Researcher: The target is a MutT/nudix family protein from Bacillales, with this sequence: MMLKYTIGFIKRGNEILMLNRNSSPDMGKWNGVGGKFEEGETPLECIIRETYEETGIRLKKEDVIYSGAVTWASENGRSGMYAFITEVPHDFEYTAPIEMVEGILCWKKIQWVCDEKNLGVVGHVPHFLPKMLSDEKQYEHRFFFSNGTVKKYEQIPLSDELTF

The starting minibinder is: MSIDDYNLFVFVQLMQKDDKLKIKVELDVFDKNGEEVFEGVKELVAPLDYLKDEDKVEEIKDRLAEKVKEEFREYLNQ

Co-folded model of the target and the binder:
Amino acid sequence: MMLKYTIGFIKRGNEILMLNRNSSPDMGKWNGVGGKFEEGETPLECIIRETYEETGIRLKKEDVIYSGAVTWASENGRSGMYAFITEVPHDFEYTAPIEMVEGILCWKKIQWVCDEKNLGVVGHVPHFLPKMLSDEKQYEHRFFFSNGTVKKYEQIPLSDELTF
Amino acid sequence: MSIDDYNLFVFVQLMQKDDKLKIKVELDVFDKNGEEVFEGVKELVAPLDYLKDEDKVEEIKDRLAEKVKEEFREYLNQ
Repeated sequence: MMLKYTIGFIKRGNEILMLNRNSSPDMGKWNGVGGKFEEGETPLECIIRETYEETGIRLKKEDVIYSGAVTWASENGRSGMYAFITEVPHDFEYTAPIEMVEGILCWKKIQWVCDEKNLGVVGHVPHFLPKMLSDEKQYEHRFFFSNGTVKKYEQIPLSDELTF
Repeated sequence: MSIDDYNLFVFVQLMQKDDKLKIKVELDVFDKNGEEVFEGVKELVAPLDYLKDEDKVEEIKDRLAEKVKEEFREYLNQ
């Protein structure tokens, strides 16, 4: 397994369910759900488990769409996450804001989440998420950070070999 | 003034259409106040099979990025 994490975005109409985690990393910023793999998990199994643990929502396998990879450089080399989007019906019942063990969940307008000037969202999310939402092709979204700031961003087409 | 006095953001897009690969490199430059002071774009179209040659694609990205940075250096000397 090349990447260590998964991230997931649940879309309801013009809203994304966002998690403001109460612990590091990215404490106090809005992000997707997700986390590290447990031993033997596929990326799809990981994001379904993490989504349930963090939100209580049980996603169906067939509704969870692999939407590309997000990678970044760190002091310890490159790292990254497999990204998934699940669209739920406009009338999907999930009352938020709600406090869960991992933090606060809230439906946020896509426009608000994807605004590059938005400091309340984890810094690379506004860059990659619009492309994932608008283009059915899968990309590697490569990020290069320096002092907490994105210095370079690359959108690279993926082959369709990884479909879970 | 030196290029090092600015905040540079490089955005690279690889786009495939038909049998072609378009490699586009954008440079956005910001001063210390966060104001955008320069924007440049360079691009190249190549056969799509270049996408399978990672070293060649990286060389092209680096060359385009250097070209747009040189354009900014020229802008600074005006």

Modeller: All structures and outcomes here are computed predictions, untested by experiment.

Researcher: What happens with Val10→Glu in the binder's first strand and Asp28→Lys in its second?

Modeller: This variant is predicted to bind better and becomes the working design. Position 10 keeps its backbone hydrogen bonds to the target's Lys151 and Tyr153 and still rests against target Lys152, but glutamate adds a salt bridge to that lysine. This probably helps, though Lys28, now grazing target Glu116, may contribute.

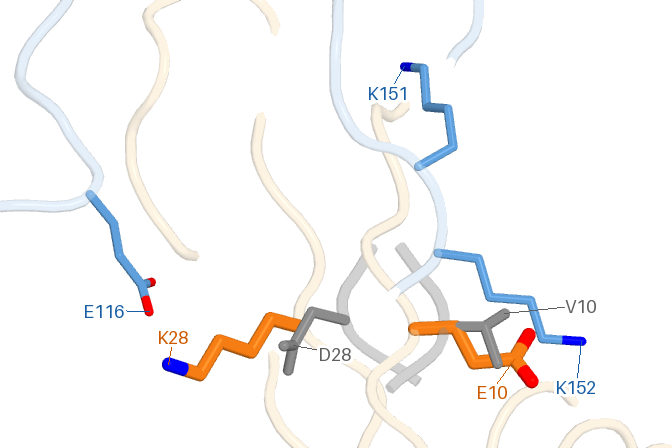
Val10→Glu and Asp28→Lys beside target Glu116, Lys151 and Lys152, with old side chains gray, new ones orange and target residues blue. Each close-up shows one of several predicted models, with close polar atoms joined by dashes; a bond that most other predictions lack is treated as absent in the text.

Researcher: And Phe11→Asn with Met15→Glu, both in the first strand?

Modeller: The pair is predicted to impair binding greatly. Phe11 lies against the target's Lys131, Tyr153 and Gln155, whereas the small, polar asparagine only skims Tyr153. Glu15 gains a faint contact with target Lys137. Losing the ring's broad surface is the likelier cause.

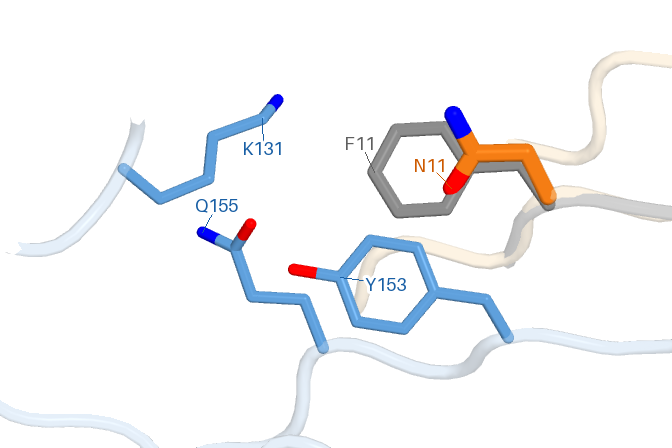
Phe11→Asn near target Lys131, Tyr153 and Gln155.

Researcher: What about Leu8→Lys, Phe11→Tyr and Leu14→Tyr, plus Leu51→Phe in the first helix?

Modeller: These are predicted to bind far worse, with no reliable placement on the target. In the working design, Leu8 grazes target Lys151, Leu14 meets target Ile156 and Pro157, and Leu51 also meets Pro157. Bulkier rings might crowd that patch, but there are no new contacts to judge by.

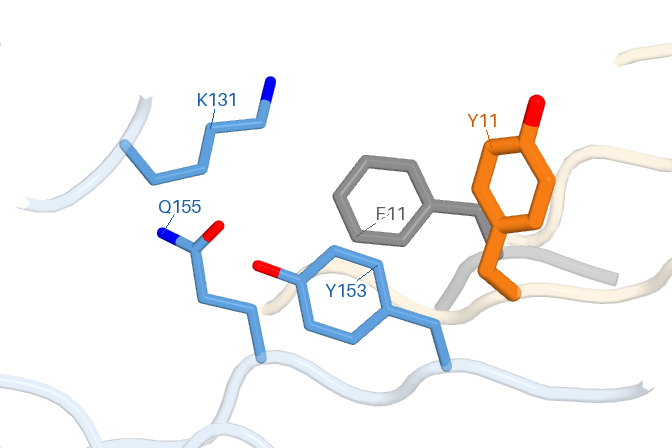
Phe11→Tyr laid onto the working design's pose, near target Lys131, Tyr153 and Gln155.

Researcher: Suppose we combine Glu10→Ile, Phe11→Asn, Leu14→Val and, in the third strand, Ala46→Val?

Modeller: That is computed to be unfavorable. Ile10 gives up the salt bridge and Asn11 again loses most of the ring's packing, which together plausibly outweigh a hydrogen bond gained between binder Gln13 and target Gln155. Val14 keeps leucine's contacts, and position 46 stays off the interface.

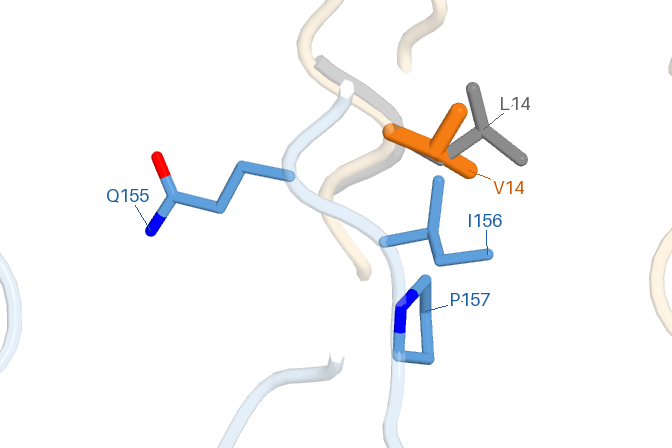
Leu14→Val beside target Gln155, Ile156 and Pro157.

Researcher: How does Leu14→Val fare with Lys20→Asp in the second strand?

Modeller: Predicted binding is essentially unchanged, so the working design stays. Valine preserves the backbone hydrogen bond to target Gln155 and the packing against Ile156 and Pro157, suggesting that a shorter hydrophobic side chain suffices. Neither residue at position 20 makes a lasting target contact.

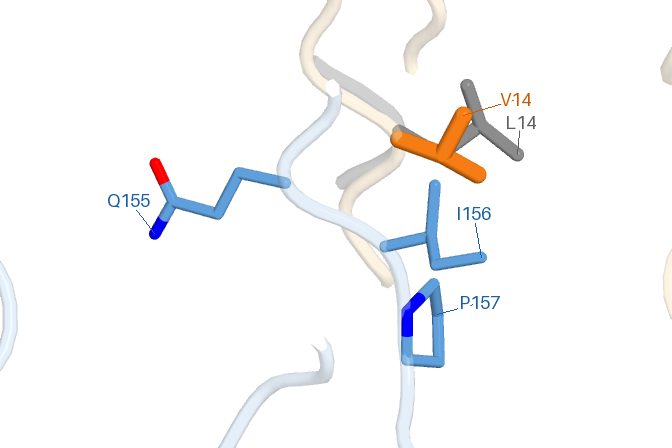
Leu14→Val with target Gln155, Ile156 and Pro157.

Researcher: What do Leu8→Tyr, Phe9→Leu, Gln13→Ile and Leu14→Gly do to the first strand?

Modeller: They are predicted to impair binding severely, leaving the complex without a trustworthy arrangement. Leu8 and Gln13 touch the target only lightly, but Phe9 sits against its His127, Val150 and Tyr153. Shrinking that ring could cost packing, while glycine removes the side chain at 14 and may loosen the strand. The effects cannot be separated.

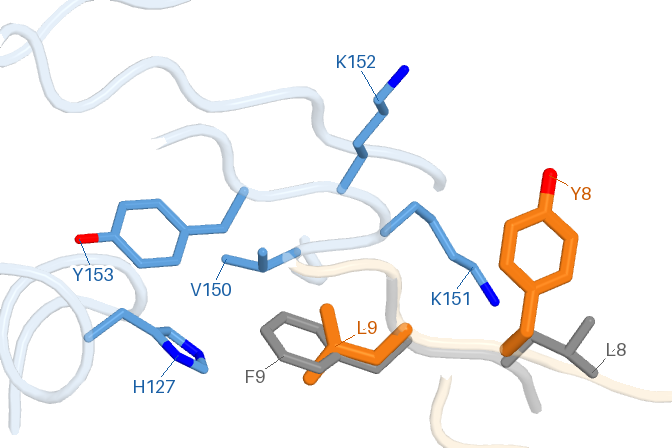
Phe9→Leu and Leu8→Tyr near target His127, Val150, Lys151, Lys152 and Tyr153.

Researcher: And Leu14→Val and Met15→Glu, with Glu59→Lys and Arg63→Glu in the second helix?

Modeller: This set is predicted to improve binding, and all four edits enter the working design. Val14 holds the same contacts as leucine, Glu15 brushes target Tyr139 where methionine had no stable partner, and positions 59 and 63 remain away from the target. The contacts do not really explain the gain.

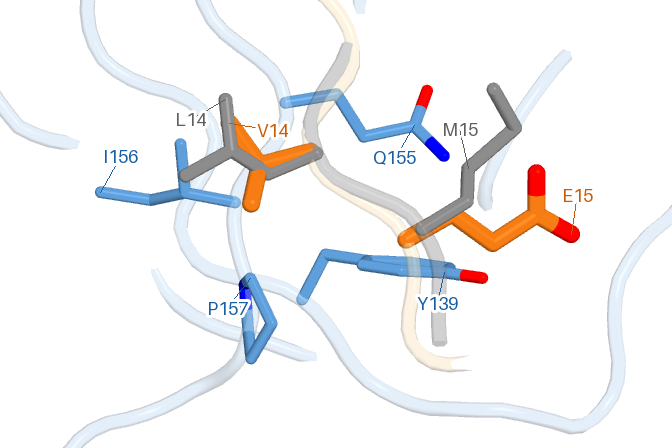
Leu14→Val and Met15→Glu beside target Tyr139, Gln155, Ile156 and Pro157.

Researcher: What about Gln16→Arg in the first strand, with Glu66→Asp and Tyr75→Lys in the second helix?

Modeller: The variant is predicted to bind better, so these three are carried forward too. Arg16 keeps glutamine's light touch on target Lys137 and also reaches Pro157. Positions 66 and 75 have no persistent target contact before or after, so the source of the improvement is unclear.

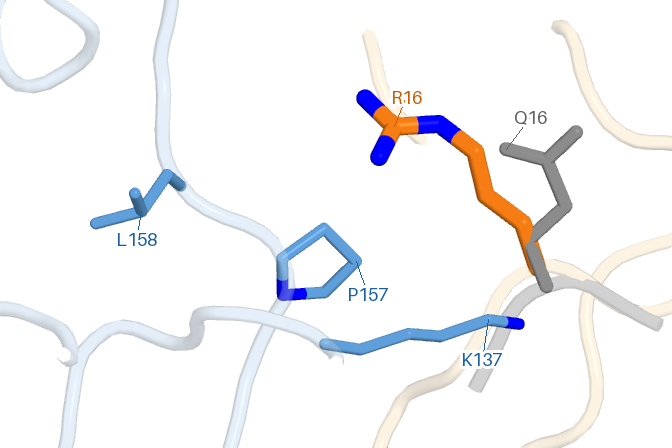
Gln16→Arg near target Lys137, Pro157 and Leu158.

Researcher: How about Asn7→Asp, Phe11→Met, Gln13→Ile and Glu15→Arg, all along the first strand?

Modeller: Together they are computed to be strongly unfavorable. Asp7 forms a salt bridge with target Lys151, and Ile13 grazes Gln155 as glutamine does. However, Met11 retains only Tyr153 of the ring's partners, and Arg15, though hydrogen bonded to target Tyr139, brings positive charge near Lys131. Lost packing and repulsion may both count.

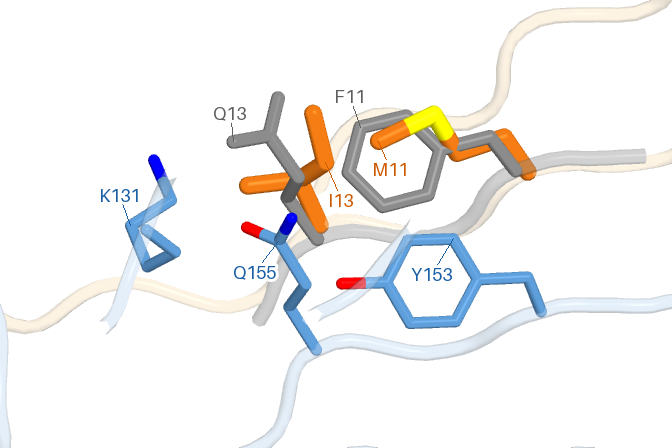
Phe11→Met and Gln13→Ile beside target Lys131, Tyr153 and Gln155.

Researcher: What happens with Phe11→Tyr alongside Glu54→Tyr and Glu58→Leu in the second helix?

Modeller: That variant is predicted to bind much worse. The binder shifts, and Tyr11 keeps target Tyr153 and hydrogen bonds to Gln155 but no longer packs against Lys131. Position 54 trades a slight contact with target Arg142 for one with Ile156. Two like-charge pairings disappear, binder Glu58 with target Glu154 and binder Lys61 with Arg142, yet any relief seems too small to compensate.

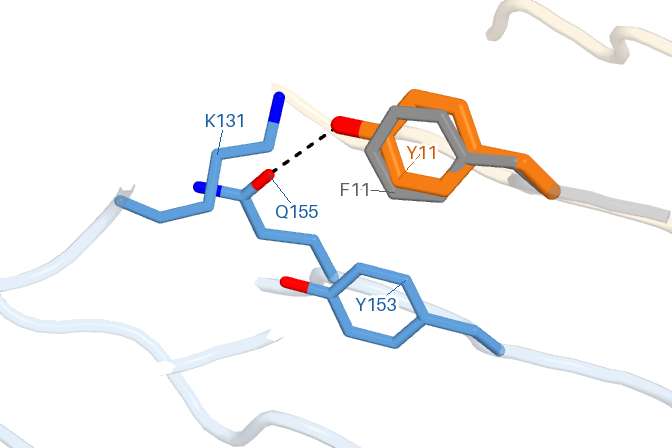
Phe11→Tyr near target Lys131, Tyr153 and Gln155.

Researcher: And Asn7→Gln and Phe11→Gln, with Lys61→His in the second helix?

Modeller: These edits are also predicted to impair binding greatly. Gln7 loses a faint contact with target Lys151, and Gln11 packs only against Tyr153. His61 replaces lysine's packing and salt bridge with target Glu154 by a hydrogen bond. Binder Glu54 gains a salt bridge to target Arg142, and the like-charge pairings ease, but apparently not enough.

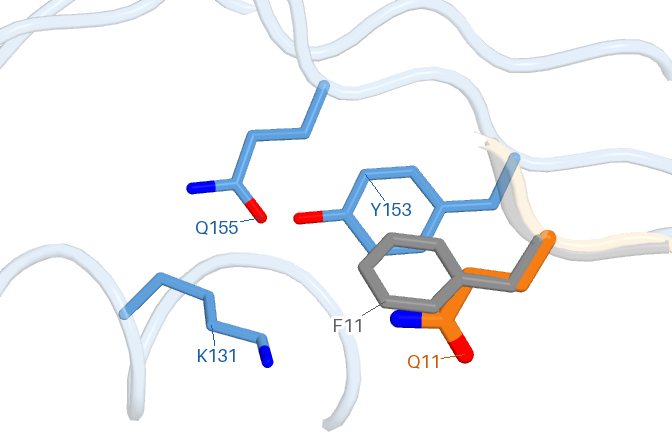
Phe11→Gln beside target Lys131, Tyr153 and Gln155.

Researcher: Suppose the edits are Asn7→Asp, Glu10→Tyr, Phe11→Tyr and Glu58→Ala?

Modeller: The outcome is computed to be highly unfavorable. Asp7 pairs with target Lys151 and Ala58 removes the negative charge near Glu154, but Tyr10 forfeits the salt bridge to Lys152. Again the binder shifts, and Tyr11 hydrogen bonds to Gln155 while leaving Lys131. The added hydroxyl may seat the ring differently, though both shifted variants also change position 58.

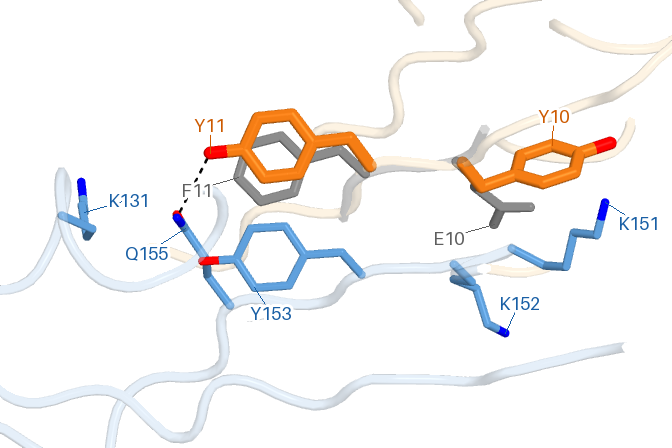
Glu10→Tyr and Phe11→Tyr near target Lys131, Lys151, Lys152, Tyr153 and Gln155.

Researcher: What about Phe11→Gln, Arg16→Tyr and Lys61→Trp?

Modeller: This combination is predicted to bind far worse, and no dependable binding position emerges. It removes the ring at 11, the arginine near target Lys137 and Pro157, and the positive partner for target Glu154. Tryptophan cannot make that salt bridge and may be too bulky, but this is inference.

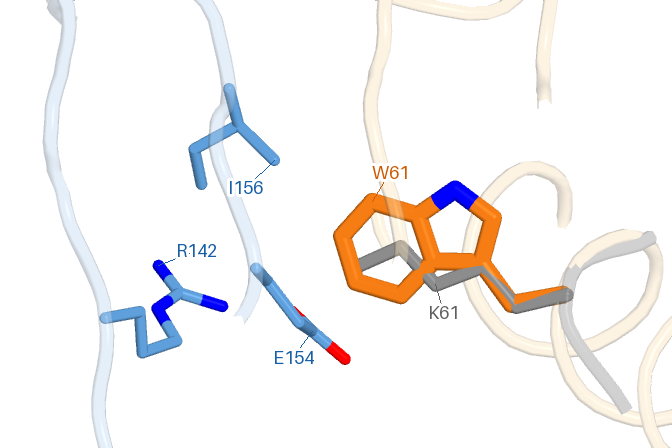
Lys61→Trp laid onto the working design's pose, near target Arg142, Glu154 and Ile156.

Researcher: How do Phe11→Leu and Leu51→Ile fare?

Modeller: They are predicted to impair binding. Ile51 still rests on target Pro157, and binder Gln13 gains a hydrogen bond to Gln155. Leu11, however, packs only against Tyr153, which suggests that hydrophobicity cannot replace the reach of a flat ring.

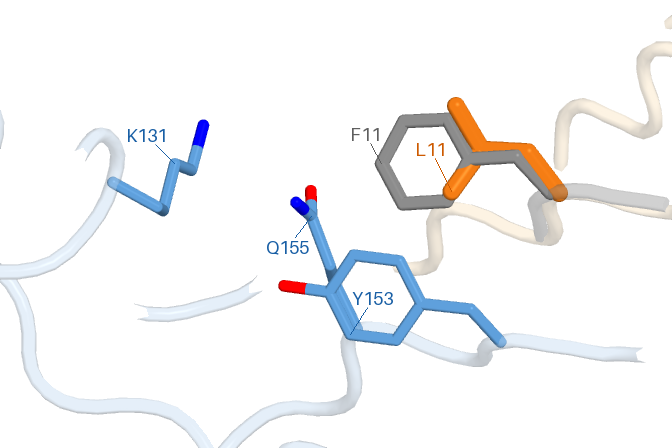
Phe11→Leu beside target Lys131, Tyr153 and Gln155.

Researcher: And Phe11→Leu and Leu51→Ile together with Glu54→Tyr?

Modeller: This too is predicted to bind worse than the working design. Tyr54 merely skims target Arg142, as glutamate does, and Ile51 keeps Pro157. Leu11 again misses Lys131 and Gln155, and the tyrosine brings no evident rescue.

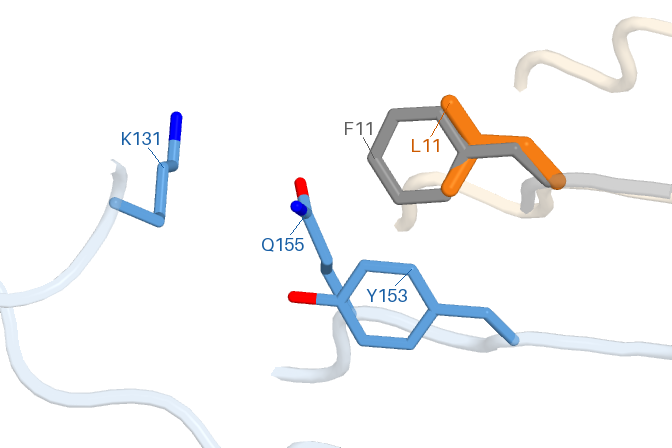
Phe11→Leu with target Lys131, Tyr153 and Gln155.

Researcher: What do Glu10→Leu, Gln13→Asp, Val14→Ile and Lys28→Tyr do?

Modeller: The set is computed to be unfavorable. Asp13 hydrogen bonds to target Gln155 and Ile14 keeps valine's contacts. Leu10 loses the salt bridge to target Lys152, and Tyr28 loses the light contact with Glu116. With Phe11 intact, this supports a role for those charges, without separating them.

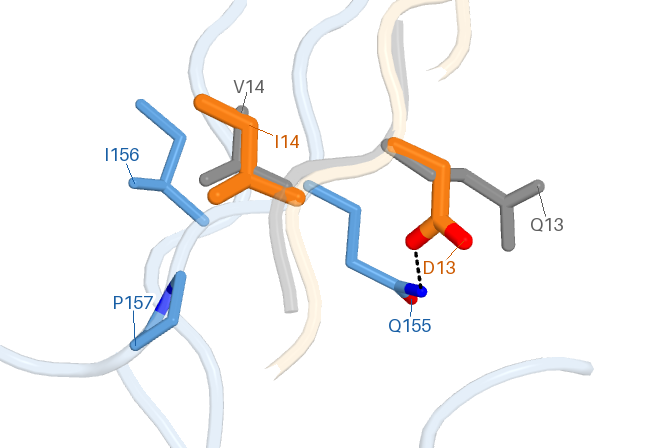
Val14→Ile and Gln13→Asp near target Gln155, Ile156 and Pro157.

Researcher: And Leu8→Ile, Phe11→Ala and Glu54→Ala?

Modeller: The variant is predicted to bind worse. Ile8 grazes target Lys151 as leucine does, Ala54 no longer reaches Arg142, and Ala11 hardly reaches Tyr153. The missing ring is the probable cause, although some variants with larger replacements fare worse still, so accompanying edits may matter considerably.

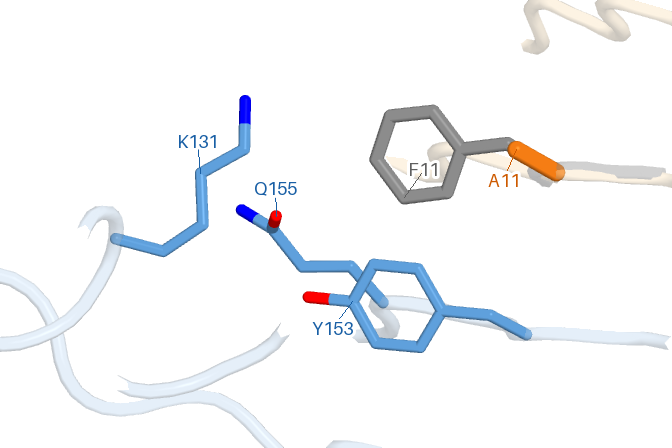
Phe11→Ala beside target Lys131, Tyr153 and Gln155.

Researcher: Which design comes out best overall?

Modeller: The working design, which carries Val10→Glu, Leu14→Val, Met15→Glu, Gln16→Arg, Asp28→Lys, Glu59→Lys, Arg63→Glu, Glu66→Asp and Tyr75→Lys. It is predicted to bind far better than the start, with a confidently modelled interface. Its sequence is: MSIDDYNLFEFVQVERKDDKLKIKVELKVFDKNGEEVFEGVKELVAPLDYLKDEDKVEKIKDELADKVKEEFREKLNQ

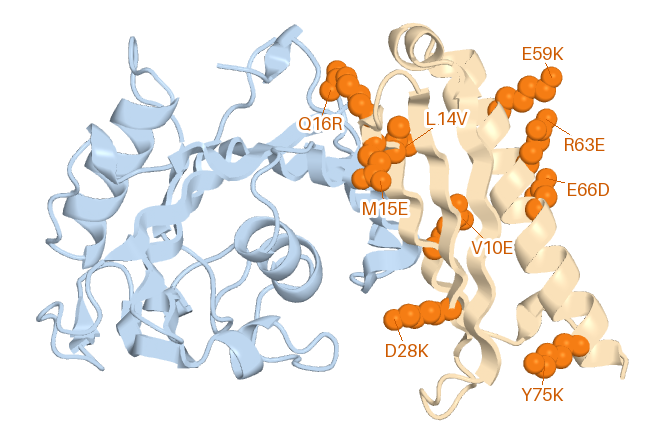
The whole final complex, with the target pale blue, the binder pale orange and side chains that differ from the start as orange spheres.

Researcher: What does this target want from a binder?

Modeller: The predictions favor a strand that pairs with the target's own, with binder positions 10, 12 and 14 making backbone hydrogen bonds to target Lys151, Tyr153 and Gln155. They favor phenylalanine at 11, spanning target Lys131, Tyr153 and Gln155, and retaining Phe9 against His127, Val150 and Tyr153. Moderate hydrophobic side chains suit the rest: valine or leucine at 14 against target Ile156 and Pro157, and Leu51 against Pro157. For charge, they favor glutamate at 10 facing target Lys152 and lysine at 61 facing target Glu154, which binder Val12 also touches.

The main thing to avoid is replacing Phe11. Every variant that does so is predicted to bind worse, even with tyrosine, although each carries other edits. Glycine or a bulky ring at 14 and loss of the salt bridges at 10 or 61 also appear only in poorer variants. In these predictions, extra polar contacts at the margins do not make up for lost central packing.